Nanobody design against a DUF5666 domain-containing protein

The starting design was a 115-residue nanobody modelled against the strands and neighbouring loops of a DUF5666 domain-containing protein from a Gemmatimonadales bacterium. All structures and binding effects described here came from prediction, not from experiment.

Target: MPLGRLGVGALLVVALWSSACVDRERPSFLGPNNSLGPVIDIQVPSQDTTVVLGSNVLVAGLAVDLDGVDVVIFDVIGVNFTLPPLNTDADTVLFSFTVPTSGLVAGDTVTVGIFGFDLLGERGDTAFRRVVLQ

Starting nanobody: QVQLQESGGGLVQAGGSLRLSCAVSGITFGPYYMYWYRQAPGKQRELVAIIINEDITYYADSAKGRFTISRDNTKNTVYLQMDNLKPEDTAVYYCNAGRLLAEYWGQGTQVTVSS

Folding the sequences together gives this model.
């Protein structure tokens, strides 16, 4: 089997397809529709998941807006944990933080909501990730 | 029922001050992030300020140094103190409460700044 398909879409297409439905529906972060605010892509965890009791939860990803991301807001429920807004001035902004789970028990849920405002003051849709402790 | 009721809007001369209030009922107020937005005629609604708790705030560039957001959890009320007002601050100002999937809006209060 020759190398001609080595760099084919195995990397790019799968990632885009799983997160944003960019081609099929007019993607909200590039469309001329009603939502012009930042698009949030939570890459870690890549989906709602469970973690072993006693494990902290790593959350990482990016915010993208062609008008520029002004601020990213973090809203975490299920644990006593508050992050200040991430203030920035870039078209692509990386975020990474760890949610402590001390004091939680098996069956407890941590829900992370992330959204942003662009430099025009437009709010993007909230991205969610839910994690259950087992 | 959840209600957000803005007050304190009105007509003011440029350079003047107004204090907006938003009284919240029907929810447990403390956990909610509180927002002020504004919408001028013919423009999209834009963020003005955010208060997550008594210590954590954020201001849009148009508001920095002139506006102060605050909250009183004993009165279930969020405030926007607006100083050194300019004609371009003329807009309907909206209060918003948000927590993950839950979001509630007030009906707005008009602020008009005459030159």
């Amino acid at each position: 089997m020759p190398l001609g398909r080595l760099g084919v879409g195995a990397l790019l297409v799968v990632a885009l397809w799983s997160s944003a439905c960019v081609d099929r529906e007019r993607p909200s972060f590039l469309g001329p529709n009603n939502s012009l605010g930042p698009v949030i892509d939570i890459q870690v965890p890549s989906q709602d998941t469970t973690v072993v009791l006693g494990s902290n939860v790593l959350v990482a990803g990016l915010a993208v807006d062609l008008d520029g991301v002004d601020v990213v807001i973090f809203d975490v429920i299920g644990v006593n944990f508050t992050l200040p807004p991430l203030n920035t001035d870039a078209d692509t902004v990386l975020f990474s933080f760890t949610v402590p789970t001390s004091g939680l028990v098996a069956g407890d849920t941590v829900t992370v909501g992330i959204f942003g405002f662009d430099l025009l003051g437009e709010r993007g849709d909230t991205a969610f990730r839910r994690v259950v402790l087992q | 029922q959840v209600q957000l009721q803005e007050s304190g809007g009105g007509l003011v001369q440029a350079g003047g001050s107004l204090r907006l209030s938003c009284a919240v009922s029907g929810i447990t107020f403390g956990p909610y992030y509180m927002y002020w937005y504004r919408q001028a005629p013919g423009k999209q609604r834009e963020l003005v300020a955010i208060i997550i708790n008594e210590d954590i705030t954020y201001y849009a560039d148009s508001a920095k140094g002139r506006f102060t957001i605050s909250r009183d959890n004993t009165k279930n009320t969020v405030y926007l103190q607006m100083d050194n007002l300019k004609p371009e601050d003329t807009a309907v100002y909206y209060c918003n409460a948000g927590r993950l999937l839950a979001e509630y809006w007030g009906q707005g209060t008009q602020v008009t700044v005459s030159s």

Residues are numbered sequentially along each chain, without an antibody scheme. The binder's CDR1 lay across the strands, with Tyr33 on target Ile73 and Asp75, and Tyr35 on Phe115 and Phe117. Framework Tyr37 and Leu47 also met Phe117. CDR2 reached from target Ile73 to Pro84, Pro85 and Asn87, while CDR3 covered Asp75, Ile77, Thr111 and Phe128. Each mutant was made from, and compared with, the best design so far, called the template.

1. Changing Tyr35 to His in CDR1 gave a far poorer predicted binder. The tyrosine had rested against target Phe115 and Phe117, and the mutant could not be placed reliably. A smaller, more polar ring probably suited this hydrophobic patch less well.

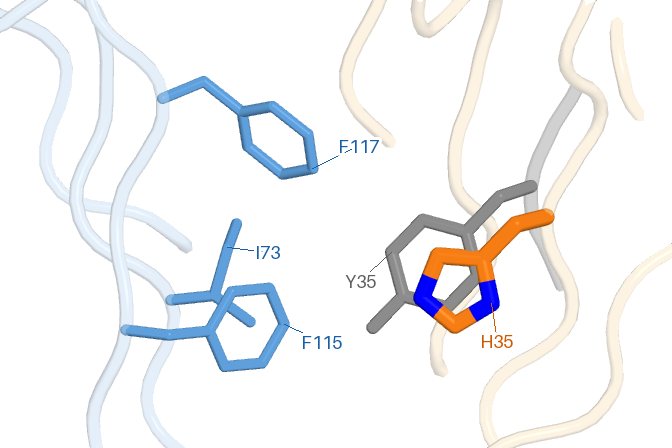
Tyr35 to His near target Ile73, Phe115 and Phe117, with the old side chain gray, the new one orange and target residues blue. Throughout, dashed lines are the polar contacts of just the one model drawn; the text follows the consensus of the predictions, so the two can differ.

2. With Tyr35 to Phe and, in CDR2, Ile50 to Leu, predicted binding was about the same, and the template stayed. Phe35 kept target Phe115 and Phe117, and Leu50 kept Ile73. The hydroxyl at position 35 therefore seemed dispensable.

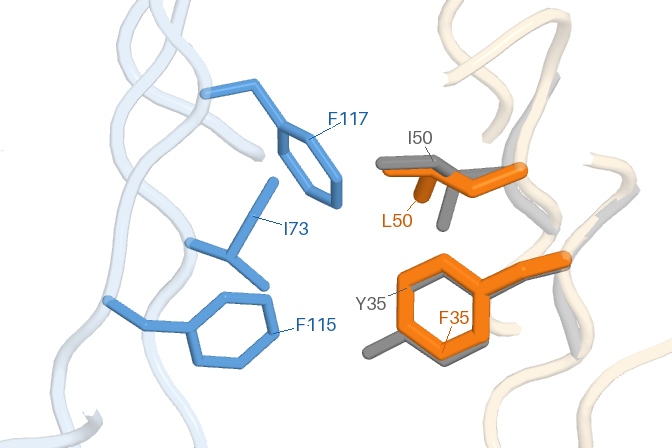
Tyr35 to Phe and Ile50 to Leu beside target Ile73, Phe115 and Phe117.

3. Tyr33 to Ser with Ile50 to Tyr was predicted to bind much worse. Both original residues had touched target Ile73, and Tyr33 had also hydrogen-bonded to the Phe74 backbone. No dependable pose emerged, so the loss of one ring and possible crowding by another could not be told apart.

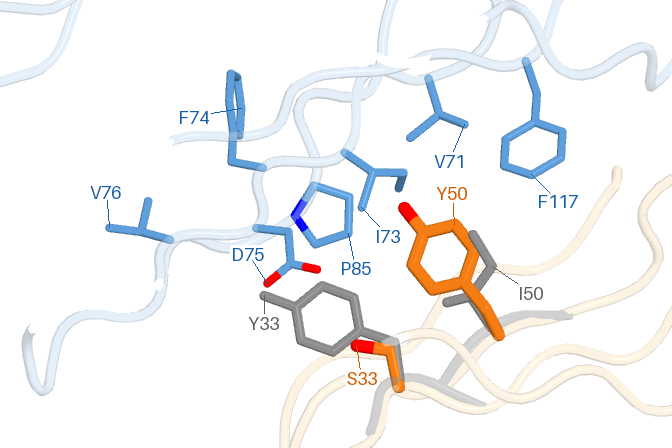
Tyr33 to Ser and Ile50 to Tyr, laid onto the template's pose near target Ile73, Phe74 and Asp75.

4. The mutant combining Ile56 to Arg in CDR2 with Arg99 to His in CDR3 was far inferior by the score, and its placement was uncertain. Ile56 had touched target Pro84, while Arg99 had formed a salt bridge with Asp75 and a hydrogen bond to the Val76 backbone. Histidine, shorter and mostly uncharged, was unlikely to replace these, though Arg56 may also have hurt.

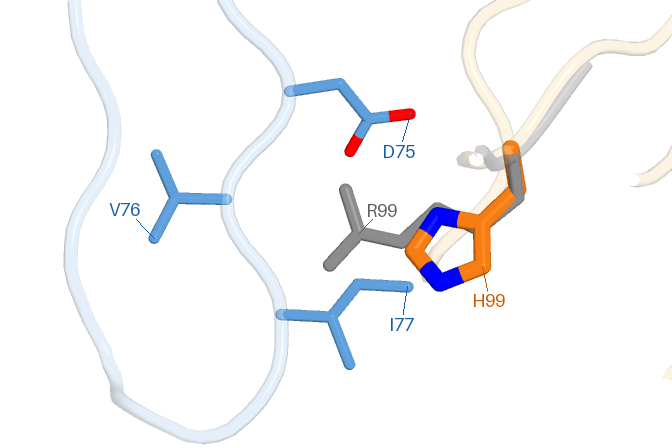
Arg99 to His, laid onto the template's pose beside target Asp75, Val76 and Ile77.

5. Tyr33 to Met together with Leu100 to Asn in CDR3 made a much poorer predicted binder, with no trustworthy pose. Leu100 had nestled among target Asp75, Ile77, Thr111 and Phe128. A polar amide plausibly fitted that largely nonpolar site badly, but the ring at position 33 was lost too.

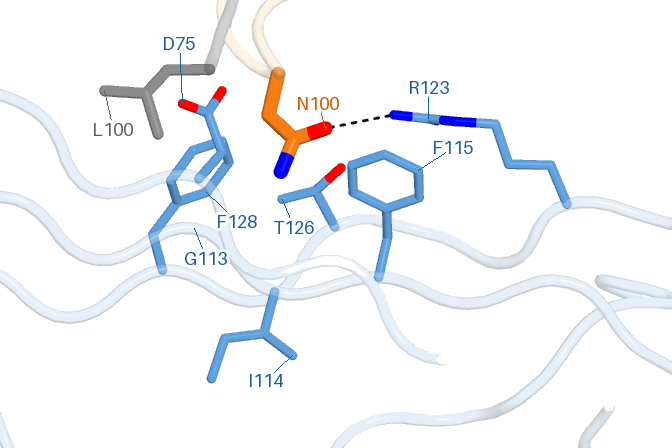
Leu100 to Asn near target Asp75, Phe115 and Phe128.

6. Leu100 to Ile alone left the score essentially level, and was not kept. Isoleucine preserved the backbone hydrogen bond to target Asp75 and the surrounding contacts, adding Val112 and Gly113, while binder Leu101 left Phe128. The site apparently accepted either aliphatic shape.

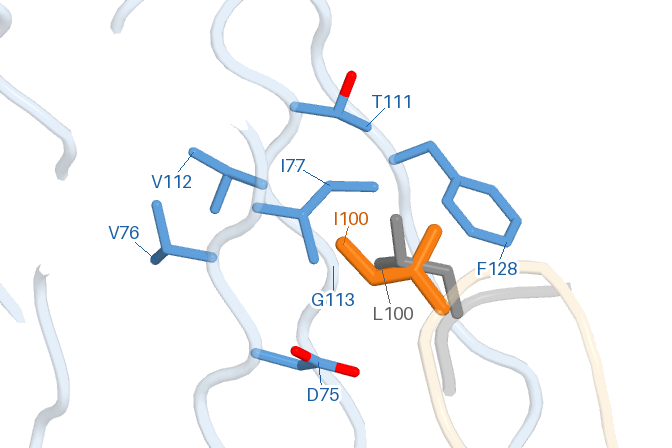
Leu100 to Ile among target Asp75, Ile77, Thr111 and Phe128.

7. After two CDR2 changes, Asn53 to Asp and Tyr58 to Val, the design was predicted to bind far worse and had no reliable pose. Asn53 had only grazed target Thr82, whereas Tyr58 had hydrogen-bonded to Asp70 and leaned on Val71 and Asn87. Valine offers no side-chain hydrogen bond, making it the likelier cause, although the added charge was not tested separately.

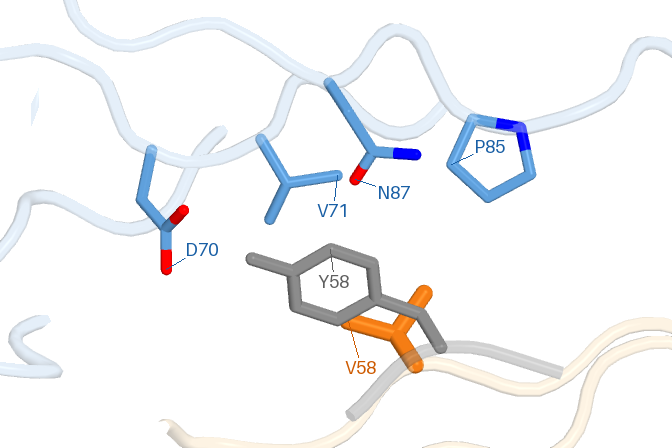
Tyr58 to Val near target Asp70, Val71 and Asn87.

8. Tyr58 to His with Leu101 to Phe in CDR3 produced a better predicted binder, which became the template. His58 retained target Asp70 and Val71 and added a hydrogen bond to Asn87, plausibly because its ring can both donate and accept. Phe101 touched Thr111 as well as Phe128, and binder Leu47 gained contact with Gly121. Either change could have supplied the benefit.

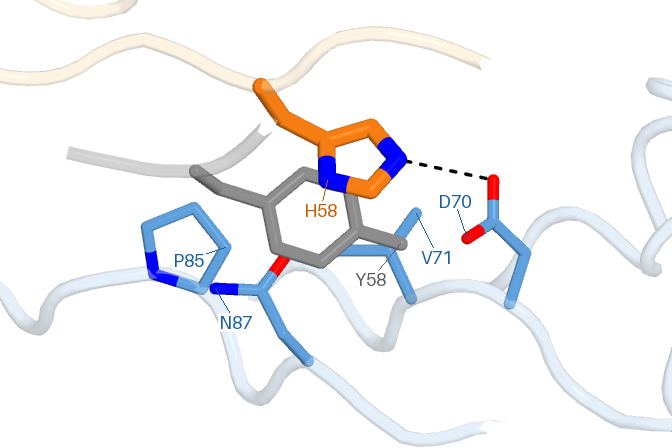
Tyr58 to His beside target Asp70, Val71 and Asn87.

9. Ile52 to Trp in CDR2, with His58 back to Tyr, was greatly inferior by the score and could not be positioned with confidence. Ile52 had sat against target Pro85, and the reversion removed the histidine that bonded to Asn87. Since Tyr58 had been compatible with the starting pose, the bulky tryptophan was the stronger suspect.

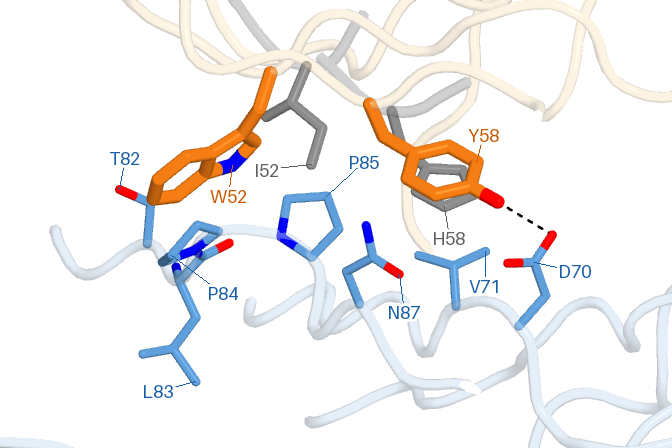
Ile52 to Trp and His58 to Tyr near target Asp70, Pro85 and Asn87.

10. Leu100 to Asn plus Phe101 to His was predicted to bind much worse, again without a credible pose. The original pair had covered target Ile77, Thr111 and Phe128. Making both residues polar probably weakened this hydrophobic contact, in line with the other Asn100 mutant.

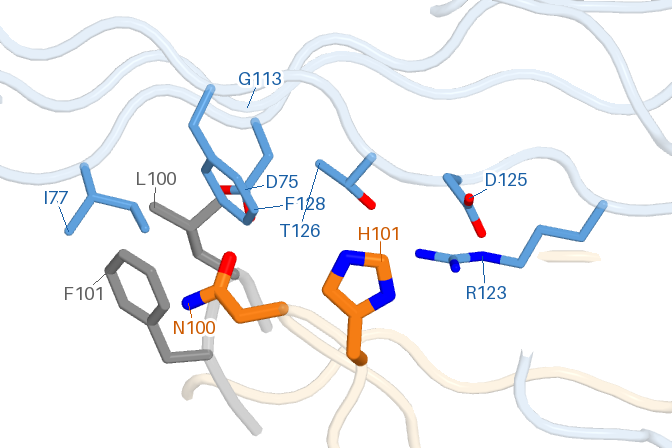
Leu100 to Asn and Phe101 to His near target Asp75, Ile77 and Phe128.

11. The single change Tyr33 to Phe was superior by the score and was carried forward. The ring stayed on target Ile73 and Asp75, the hydrogen bond to the Phe74 backbone disappeared, and the pose shifted. Removing the hydroxyl may have let the binder settle more favorably, though the ring's contacts alone did not explain the gain.

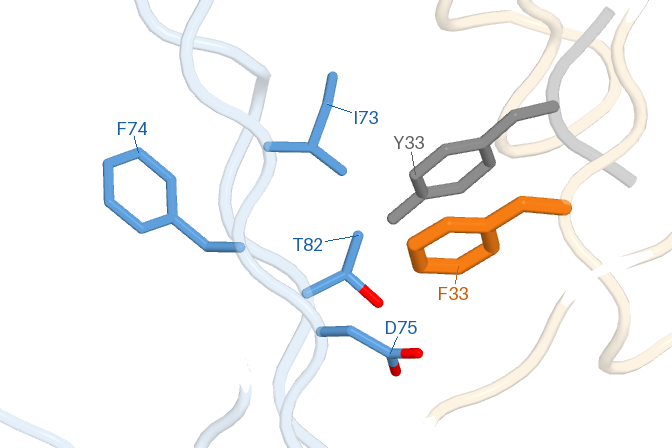
Tyr33 to Phe beside target Ile73, Phe74 and Asp75.

12. Leu100 to Phe and Tyr104 to Phe, both in CDR3, yielded a far poorer predicted binder. Phe100 kept the leucine's contacts and added target Val112, but the pose moved and binder Phe101 lost Thr111. Position 104 had no consistent target contact in either form, so excess bulk at 100 was a plausible but unproven cause.

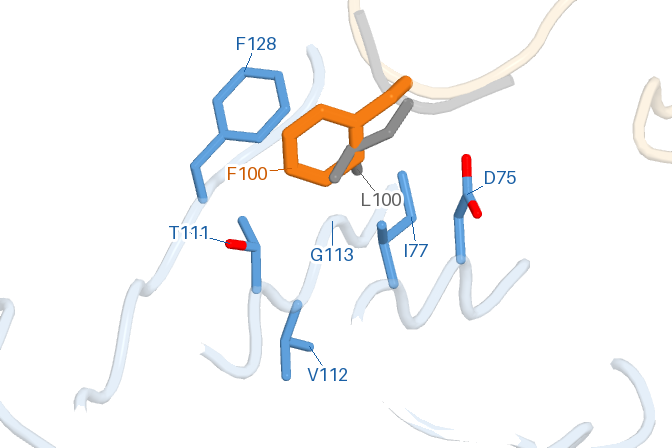
Leu100 to Phe among target Ile77, Thr111, Val112 and Phe128.

13. With Ile50 to Thr and Leu100 to Ile, the mutant was predicted to bind far worse. Ile50 had spanned target Ile73 and Phe117, while threonine only brushed Ile73. Ile100 kept its site, but the pose shifted and binder Phe101 left Thr111 and Phe128. Because Ile100 alone had been neutral earlier, lost hydrophobic contact at 50 was the likelier explanation.

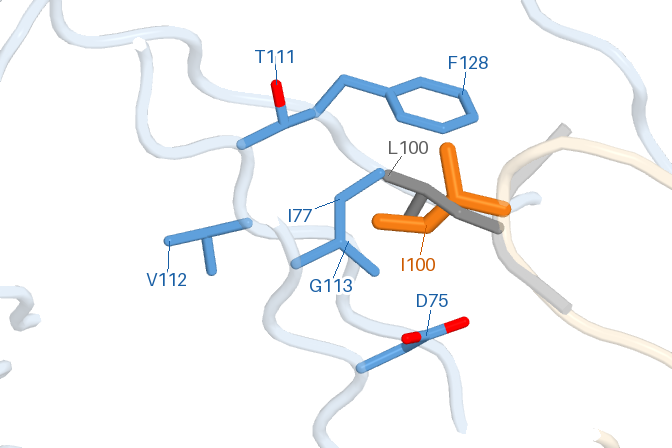
Leu100 to Ile near target Asp75, Ile77, Val112 and Phe128.

14. Ile56 to Asp with Leu100 to Ile was a better predicted binder and replaced the template. In a shifted pose, Asp56 met target Pro84 where Ile56 had met Pro85, and binder His58 gained close contact with Asp70 and Pro85. Ile100 matched the leucine's contacts, while binder Phe101 lost Thr111 and Phe128. Asp56 formed no salt bridge, so the gain may have come from repositioning, and neither change was isolated on this template.

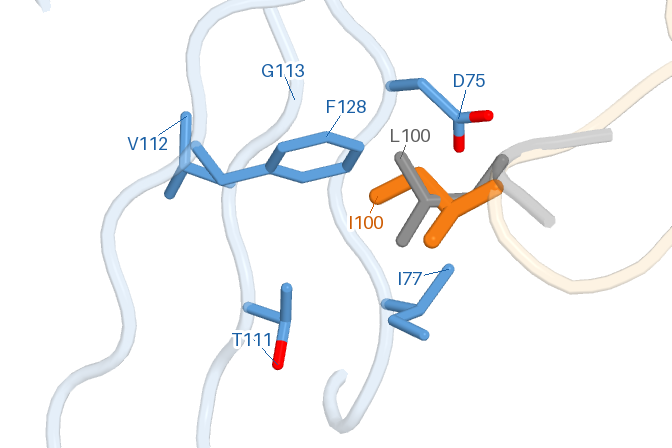
Leu100 to Ile among target Asp75, Ile77, Gly113 and Phe128.

15. Tyr35 to Ile with Tyr59 to Ile in CDR2 was far inferior by the score. Ile35 scarcely reached target Phe117, and position 59 lost its faint contact with Asp70. Binder His58 also left Pro85. New contacts from binder Phe33 and Phe101 did not compensate, suggesting that position 35 needed a ring's reach as well as hydrophobicity.

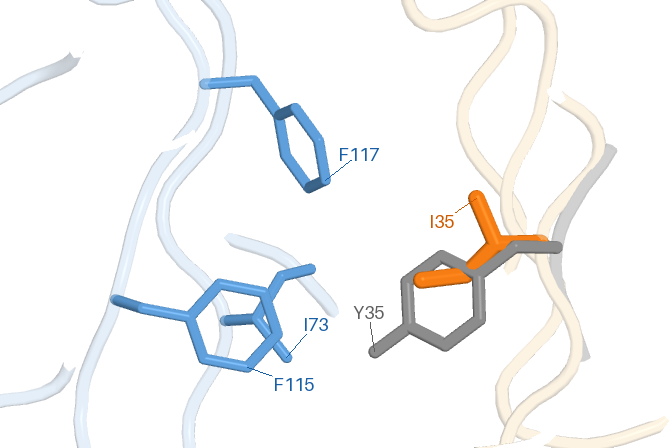
Tyr35 to Ile near target Ile73, Phe115 and Phe117.

16. A much poorer predicted binder resulted from Ile52 to Tyr and Thr57 to Trp in CDR2. Tyr52 touched target Thr82 instead of Pro85, and Trp57 merely skimmed Pro85, where threonine had skimmed both it and Asn87. Binder His58 lost Pro85, and Arg99 no longer nestled against Asp75. The larger rings probably disturbed the fit of CDR2.

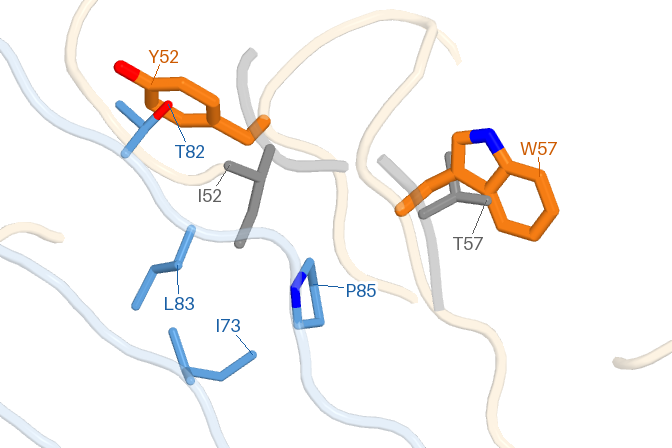
Ile52 to Tyr and Thr57 to Trp near target Ile73, Thr82 and Pro85.

17. Tyr35 to Trp with Thr57 to Gln was predicted to bind far worse. Trp35 kept target Phe117 and reached Arg123, which also gained a salt bridge with binder Glu103, while Gln57 only grazed Pro85. However, the pose shifted, loosening binder His58 from Pro85 and Arg99 from Asp75. The larger ring may have displaced the binder, though Gln57 could have contributed.

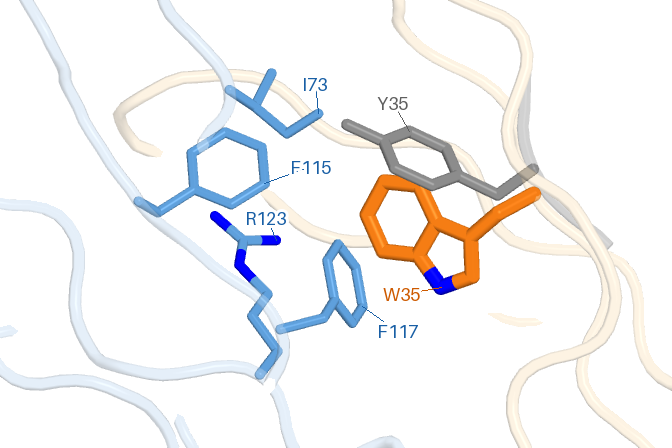
Tyr35 to Trp near target Phe115, Phe117 and Arg123.

The best design was mutant 14, carrying Tyr33 to Phe, Ile56 to Asp, Tyr58 to His, Leu100 to Ile and Leu101 to Phe. It was predicted to bind far better than the start, with a confidently modelled interface.

Final nanobody: QVQLQESGGGLVQAGGSLRLSCAVSGITFGPYFMYWYRQAPGKQRELVAIIINEDDTHYADSAKGRFTISRDNTKNTVYLQMDNLKPEDTAVYYCNAGRIFAEYWGQGTQVTVSS

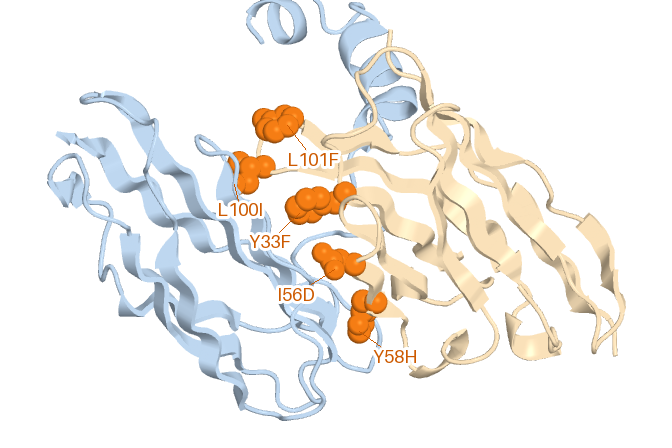
The final complex, with the target pale blue, the binder pale orange and the changed side chains as orange spheres.

Overall, the predictions favored closely fitted hydrophobic side chains over target Ile73 and Phe117: Phe at binder position 33, Tyr or Phe at 35, and Ile or Leu at 50, supported by framework Tyr37 and Leu47. In CDR3 they favored Arg99 paired with target Asp75, Leu or Ile at 100 against Ile77, Thr111 and Phe128, and a hydrophobic residue at 101. In CDR2, the best design had a compact Ile52 on target Pro85, Asp56 by Pro84, and His58 hydrogen-bonded to Asp70 and Asn87. Its Asp61 lay near target Asp70, a like-charge pairing that went untested.

The predictions disfavored polar residues at 35, 50 and 100, loss of the ring at 33, 35 or 58, loss of Arg99, and extra bulk at 35, 50, 52 or 100. Most of these warnings came from paired changes, so they are less certain than the single-change results.